A tryptophan on a β-strand of this target, a MoaF-like domain-containing protein from Myroides, offered the binder a broad aromatic face, with methionine, phenylalanine and several acidic residues also in the site.

The target sequence was: MPYNYRTMNNKIIIASLAIALSVGACQSKTEKESTSSEILESTSASHTSTLIGHKAEIQFPEMKATIEYTSTDTLHWSTVGENGAVNEGDEKMSYKALGEDLHFLNWIEQDGFTVSQIINTKTGEVTAFWSYNGADQKRESQFVTGTFRLID

The 63-residue minibinder started as: MKKKVPLSDLSASLIKLIRKIGLERAQEGEPSGTYDVEYDDKNYRITYLYENGNQFMDVEELN

Here is the predicted structure of the unmutated complex.
Amino acid sequence: MPYNYRTMNNKIIIASLAIALSVGACQSKTEKESTSSEILESTSASHTSTLIGHKAEIQFPEMKATIEYTSTDTLHWSTVGENGAVNEGDEKMSYKALGEDLHFLNWIEQDGFTVSQIINTKTGEVTAFWSYNGADQKRESQFVTGTFRLID
Amino acid sequence: MKKKVPLSDLSASLIKLIRKIGLERAQEGEPSGTYDVEYDDKNYRITYLYENGNQFMDVEELN
Repeated sequence: MPYNYRTMNNKIIIASLAIALSVGACQSKTEKESTSSEILESTSASHTSTLIGHKAEIQFPEMKATIEYTSTDTLHWSTVGENGAVNEGDEKMSYKALGEDLHFLNWIEQDGFTVSQIINTKTGEVTAFWSYNGADQKRESQFVTGTFRLID
Repeated sequence: MKKKVPLSDLSASLIKLIRKIGLERAQEGEPSGTYDVEYDDKNYRITYLYENGNQFMDVEELN
């Protein structure tokens, strides 16, 4: 795959990524009659539905991303650079609804960049904790705050 | 003449760019190396190492 490099401000690198395998989505729905389980399951589904299944825009100070929260353990993100180039990816995440409006998402990207993120779907506040490997094999980290807005 | 820069001092966009470049180079068979990039009218030298799903980056601002 050809690799091109340009000496322009805010350069975008065109990268070809061969995604080796799509895993088959297993959809199996079994309805069971259970009083306590259905109540808890319904409440949990209500809490997750304020985020899961939706498309949103997250804005950080120097970066904006469009996110599709496709399931409780997957998301698809995309970003557009200043020159119009699109970067995108899929992440397998660990997700927990912390309440009606609070969602805790965690994932590790292909190069070890790690994100822990809390989204408040009522206020639109996003807090993320990023960690990555810097110089001398030392882990670096930072909090980043941003905003969340549904766009579907 | 060169100044080491912590990644946390760089813009998020620059971090994302150099992460992408290093990953692409590693996928093309160059798991470590050094390259220069110009971003927001500043020149940087990136020394990277990709090992076991982790990229390590040393960033120097030139000039």

Every structure and effect on binding described here came from computation, not measurement.

At the start, the binder's helix lay against target W130 and F113, with binder R19 forming salt bridges to target E109 and D111. The binder's third strand made backbone hydrogen bonds to target D111, G112 and A135, and its N-terminal loop ran past target Y132 and E140. Each design added an edit to the running best, initially this starting sequence.

E38Q removed the charge from a residue on the binder's first strand that had no consistent contact with the target. Predicted binding was essentially unchanged, and the edit was dropped. The pose shifted, but the glutamine found no lasting partner either.

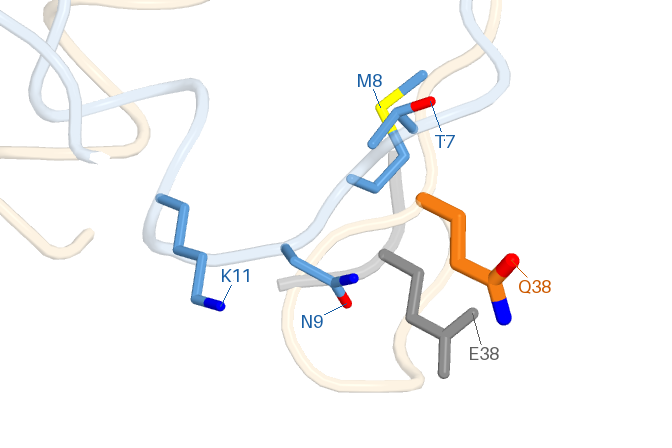
E38Q is shown with the old side chain in gray, the new one in orange, and target T7, M8, N9 and K11 in blue. Throughout, dashed lines are the polar contacts of just the one model drawn; the description keeps to bonds found in a majority of the models.

E24K reversed the charge of a helix glutamate that also lacked a steady target contact. This design scored below the running best and was discarded. It could not be placed confidently on the target, so the contacts offered no explanation.

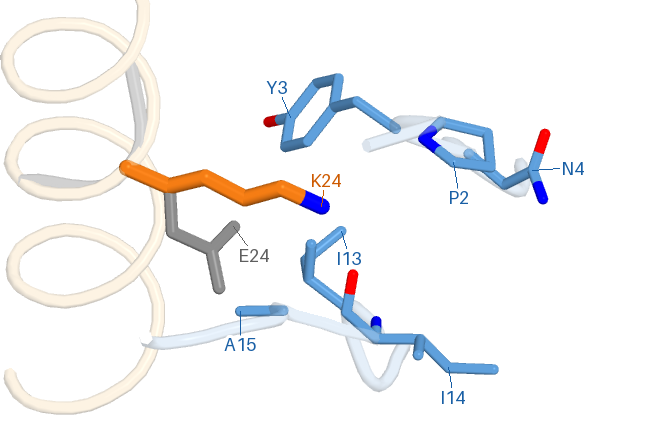
E24K is overlaid on the earlier pose, near target P2, Y3, N4 and I14.

Y50K replaced a second-strand tyrosine that hydrogen-bonded to the backbone of target Q110 and rested against target D111. The edit was expected to hurt and was not kept. No reliable pose emerged. Although lysine might seem suited to an acidic neighbor, it probably could not replace the ring's packing and hydrogen-bond geometry.

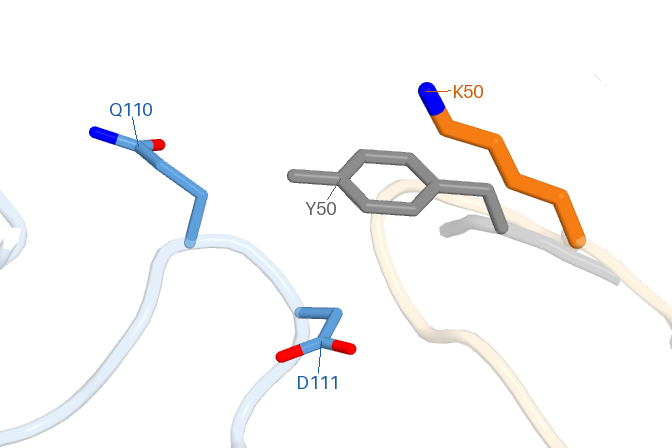
Y50K is shown beside target Q110 and D111.

In the binder's N-terminal loop, P6K replaced a proline that only grazed target E140. The design scored level with the running best, so proline stayed. The pose moved, but the lysine likewise only brushed E140, forming no salt bridge.

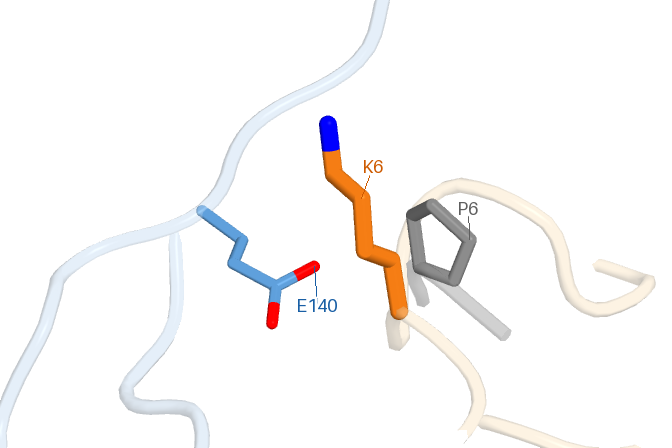
P6K is shown beside target E140.

Y39V put a smaller, branched side chain on the first strand, where the tyrosine had no persistent target contact. Predicted binding was reduced, and the edit was rejected. The resulting pose was uncertain. The tyrosine may have supported the binder's own fold, but the interface contacts did not explain the loss.

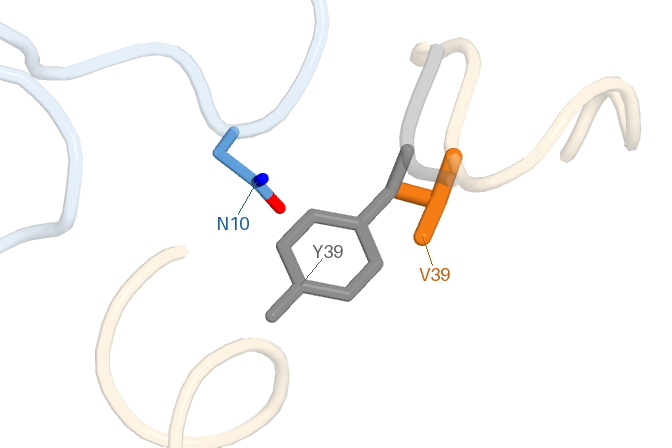
Y39V is overlaid on the earlier pose, near target N10.

K16F exchanged a helix lysine lying against target W77 for an aromatic ring. This design was expected to be a stronger binder and became the running best. In a shifted pose, F16 nestled against target M63, F113 and W130, while the backbone of binder E38 gained a hydrogen bond to target T7. That nonpolar cluster probably suited phenylalanine, which can be buried without the cost of stripping water from a charge.

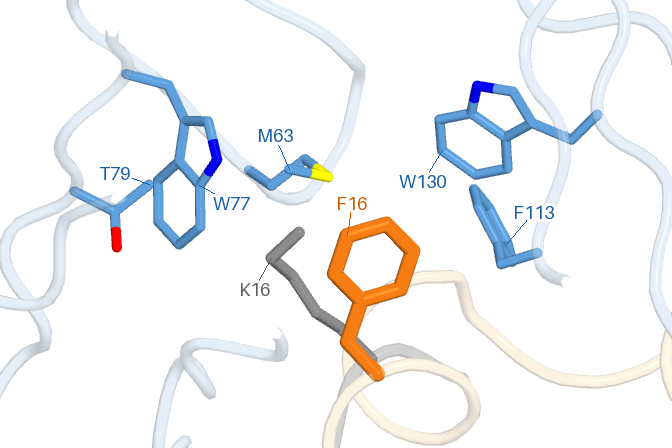
K16F is shown among target M63, W77, F113 and W130.

T34V swapped a hydroxyl for a methyl at a first-strand position with no regular target partner. It was expected neither to help nor to hurt, and was left out. The valine skimmed target P2 and Y3. Binder Y35 and D36 picked up target Y3, and binder E38 formed a salt bridge with target R6, while binder L7 lost target G134. The new contacts thus brought no clear net benefit.

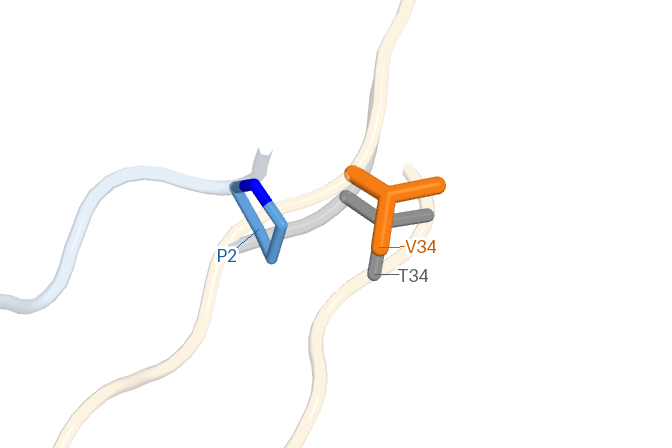
T34V is shown near target P2.

Q55L altered a third-strand residue whose backbone hydrogen-bonded to target D111 and N133. The design was superior by the score, making K16F/Q55L the running best. Leucine kept both bonds, while binder I21 and Y35 lost contact with target Y5, and binder E38 lost its bond to target T7. These changes did not account for the gain, though leucine may have stabilized the strand.

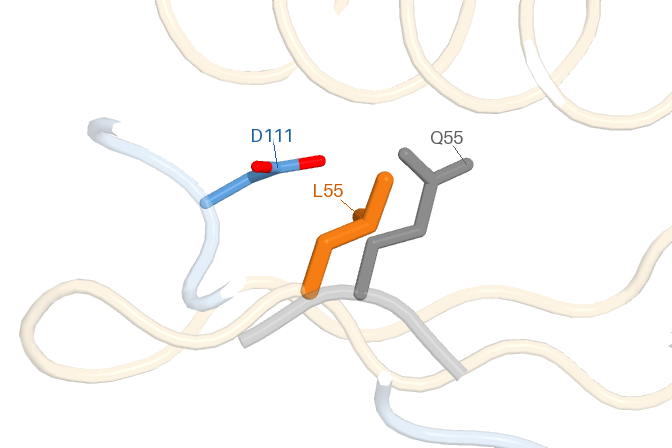
Q55L is shown beside target D111.

L23F enlarged a helix residue that leaned on target Q110 and D111. Predicted binding stayed about the same, so leucine remained. The phenylalanine touched only Q110, while binder Y50 took up packing against D111, possibly an even trade.

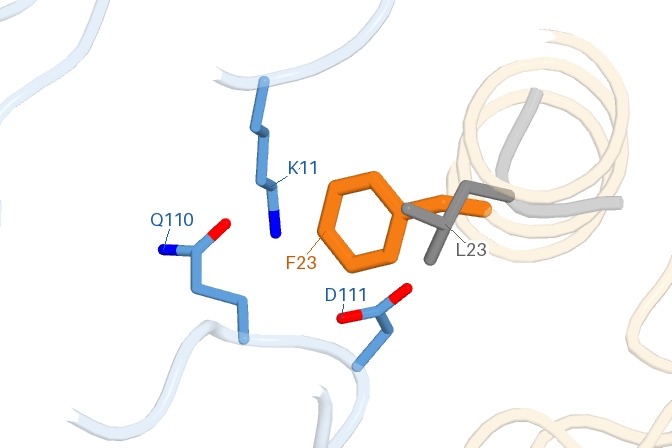
L23F is shown with target K11, Q110 and D111.

P6K was then made on the K16F/Q55L background, where the proline still had only glancing contact with target E140. Predicted binding was improved, and the edit was carried forward. The lysine's contact was just as marginal, so the contacts did not explain the difference from the earlier attempt. Longer-range attraction to the acidic surface might have counted for more in the pose adopted since then.

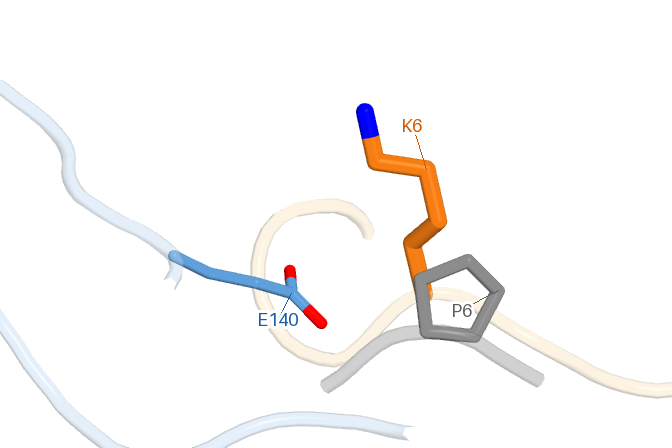
P6K is shown on the K16F/Q55L background beside target E140.

A12I added bulk to a helix alanine that touched target W130 and made a backbone hydrogen bond to target E62. The design scored above the running best and replaced it. Isoleucine retained those contacts and also packed against target P61 and E62. Elsewhere, binder S13 gained a hydrogen bond to E62, and binder Y35 and D36 engaged target Y3. The branched side chain probably filled space that alanine had left between the tryptophan and the P61 loop.

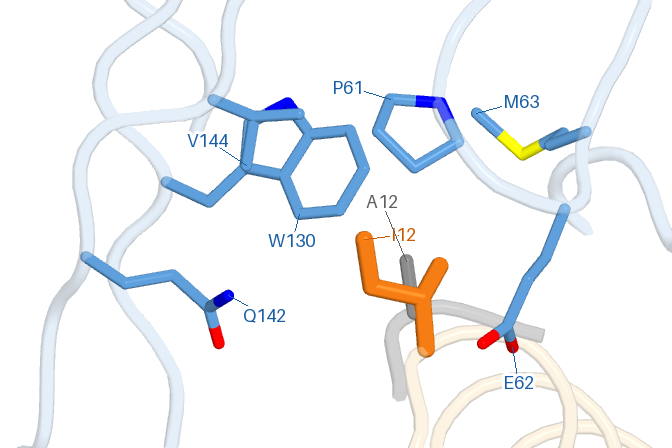
A12I is shown among target P61, E62, M63, W130 and V144.

I12K put a charged, flexible side chain in place of that isoleucine, which sat against target P61, E62 and W130. This design was expected to be a much weaker binder, so isoleucine stayed. Lysine kept the backbone bond and W130 contact but traded packing on P61 and E62 for target V144. Binder S13 lost a hydrogen bond to E62, and binder R25 and Y35 let go of target Y3. A poorer fit and a charge in nonpolar surroundings were the likely costs.

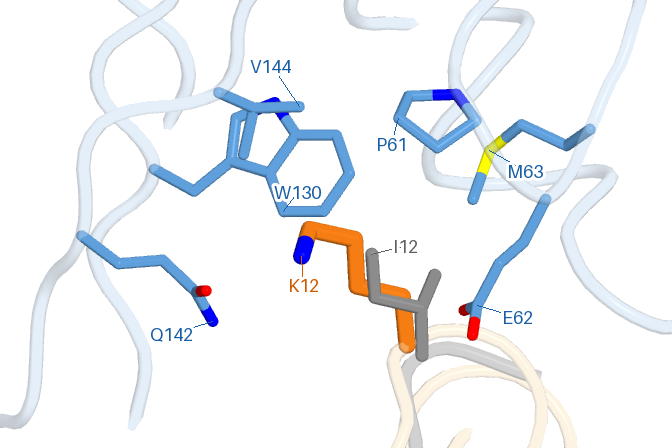
I12K is shown among target P61, E62, M63, W130 and V144.

I12F placed an aromatic ring where the same isoleucine met target P61, E62 and W130. It was inferior by the score and was set aside. Like lysine, phenylalanine kept the backbone bond and lay against target W130 and V144, giving up the P61 and E62 packing. Binder K6 and S13 also lost packing on target E140 and E62, respectively. This suggested that shape mattered here as well as hydrophobicity.

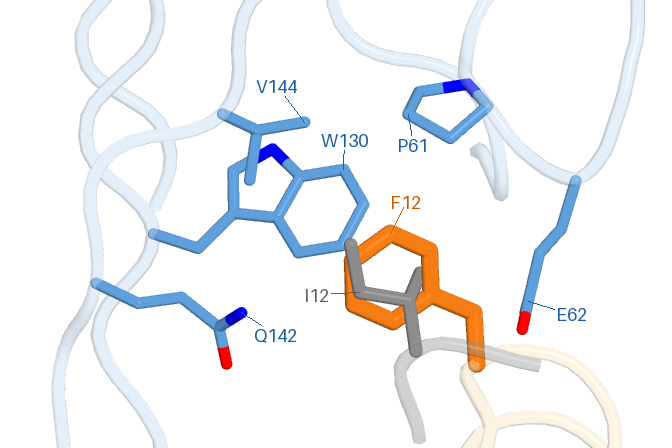
I12F is shown among target P61, E62, W130 and V144.

S8Q lengthened a binder loop residue that hydrogen-bonded to target E140 through both backbone and side chain. The design scored about even with the running best and was not adopted. Glutamine kept only the backbone bond, suggesting that the serine hydroxyl contributed little.

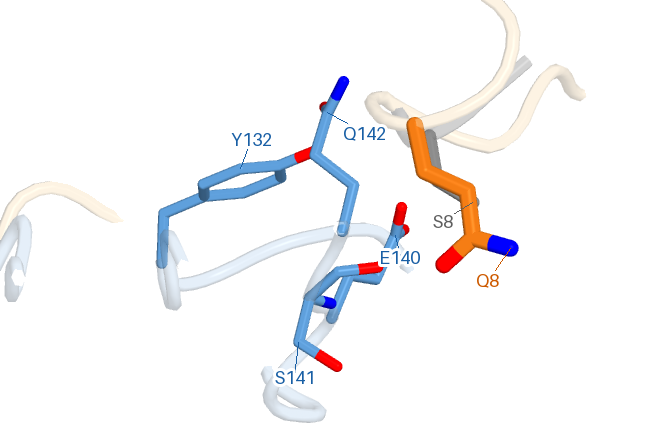
S8Q is shown with target Y132, E140, S141 and Q142.

D36Y replaced a first-strand aspartate whose backbone paired with that of target Y3. Predicted binding was effectively unchanged, and aspartate was retained. The tyrosine paired with the backbone of target R6 and touched target M8. Binder R25 switched its hydrogen bond from target Y3 to Y5, which binder Y35 also contacted. The target's N-terminal segment apparently allowed alternative arrangements of similar worth.

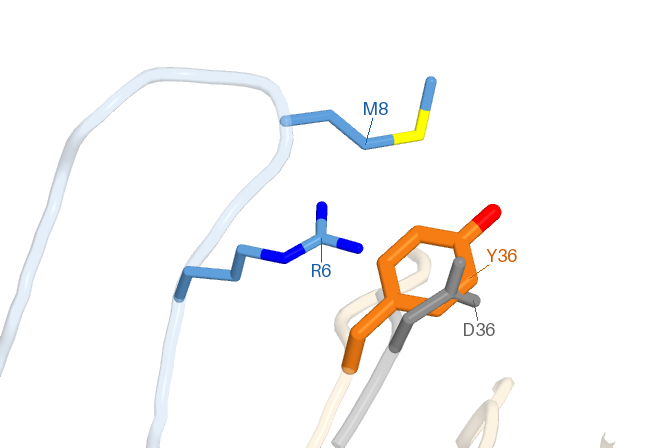
D36Y is shown beside target R6 and M8.

Y39Q changed the first-strand tyrosine, which by now rested against target Y5. The design scored neither clearly above nor below the running best, so tyrosine stayed. Glutamine made only faint contact with the target's T7 and I12. Binder E38 gained a salt bridge to target R6 and a backbone bond to target T7, while binder R25 lost its bond to target Y3. The gains may have offset the losses. Since both background and substitute differed from Y39V, neither alone could be credited for the different outcome.

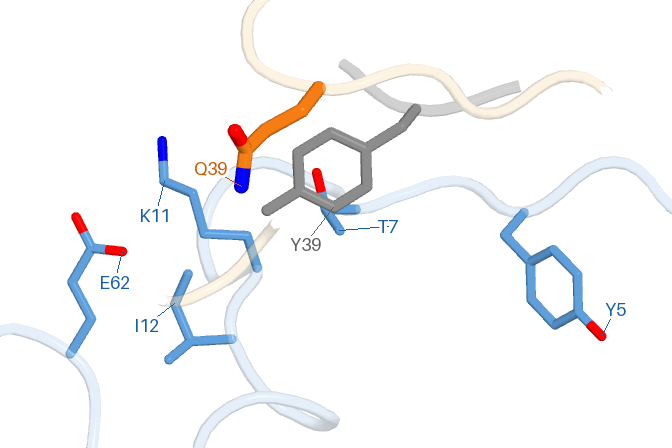
Y39Q is shown with target Y5, T7, K11, I12 and E62.

The overall best design was P6K/A12I/K16F/Q55L, which scored far above the start and had a confidently predicted interface.

Its sequence was: MKKKVKLSDLSISLIFLIRKIGLERAQEGEPSGTYDVEYDDKNYRITYLYENGNLFMDVEELN

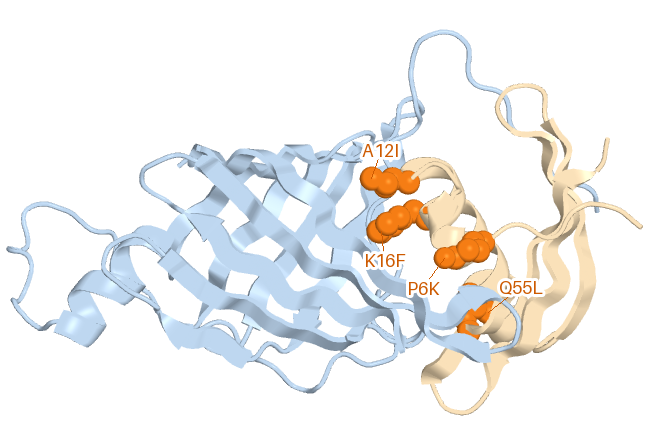
The whole complex is shown with the target in pale blue, the binder in pale orange, and the P6K/A12I/K16F/Q55L side chains as orange spheres.

For this target, the predictions favored a helix with well-fitted nonpolar side chains around target W130. That meant phenylalanine at binder position 16, reaching target M63 and F113, and isoleucine at position 12, reaching target P61 and E62. They also favored leucine at binder position 55 and, on the later background only, lysine at position 6, both for unclear reasons.

Around that core, the best model kept binder R19 paired with target E109 and D111, and binder K4 with target D136. Backbone bonds tied binder L7 and S8 to target E140, and binder G53 and L55 to target G112 and D111. No edit directly tested removing these interactions. Binder Y50, bonded to the backbone of target Q110, was preferred over lysine.

The predictions argued against lysine or phenylalanine at binder position 12, especially lysine, and against E24K and Y39V on the starting background. They gave little reward to edits that mainly added or rearranged contacts along the target's N-terminal segment.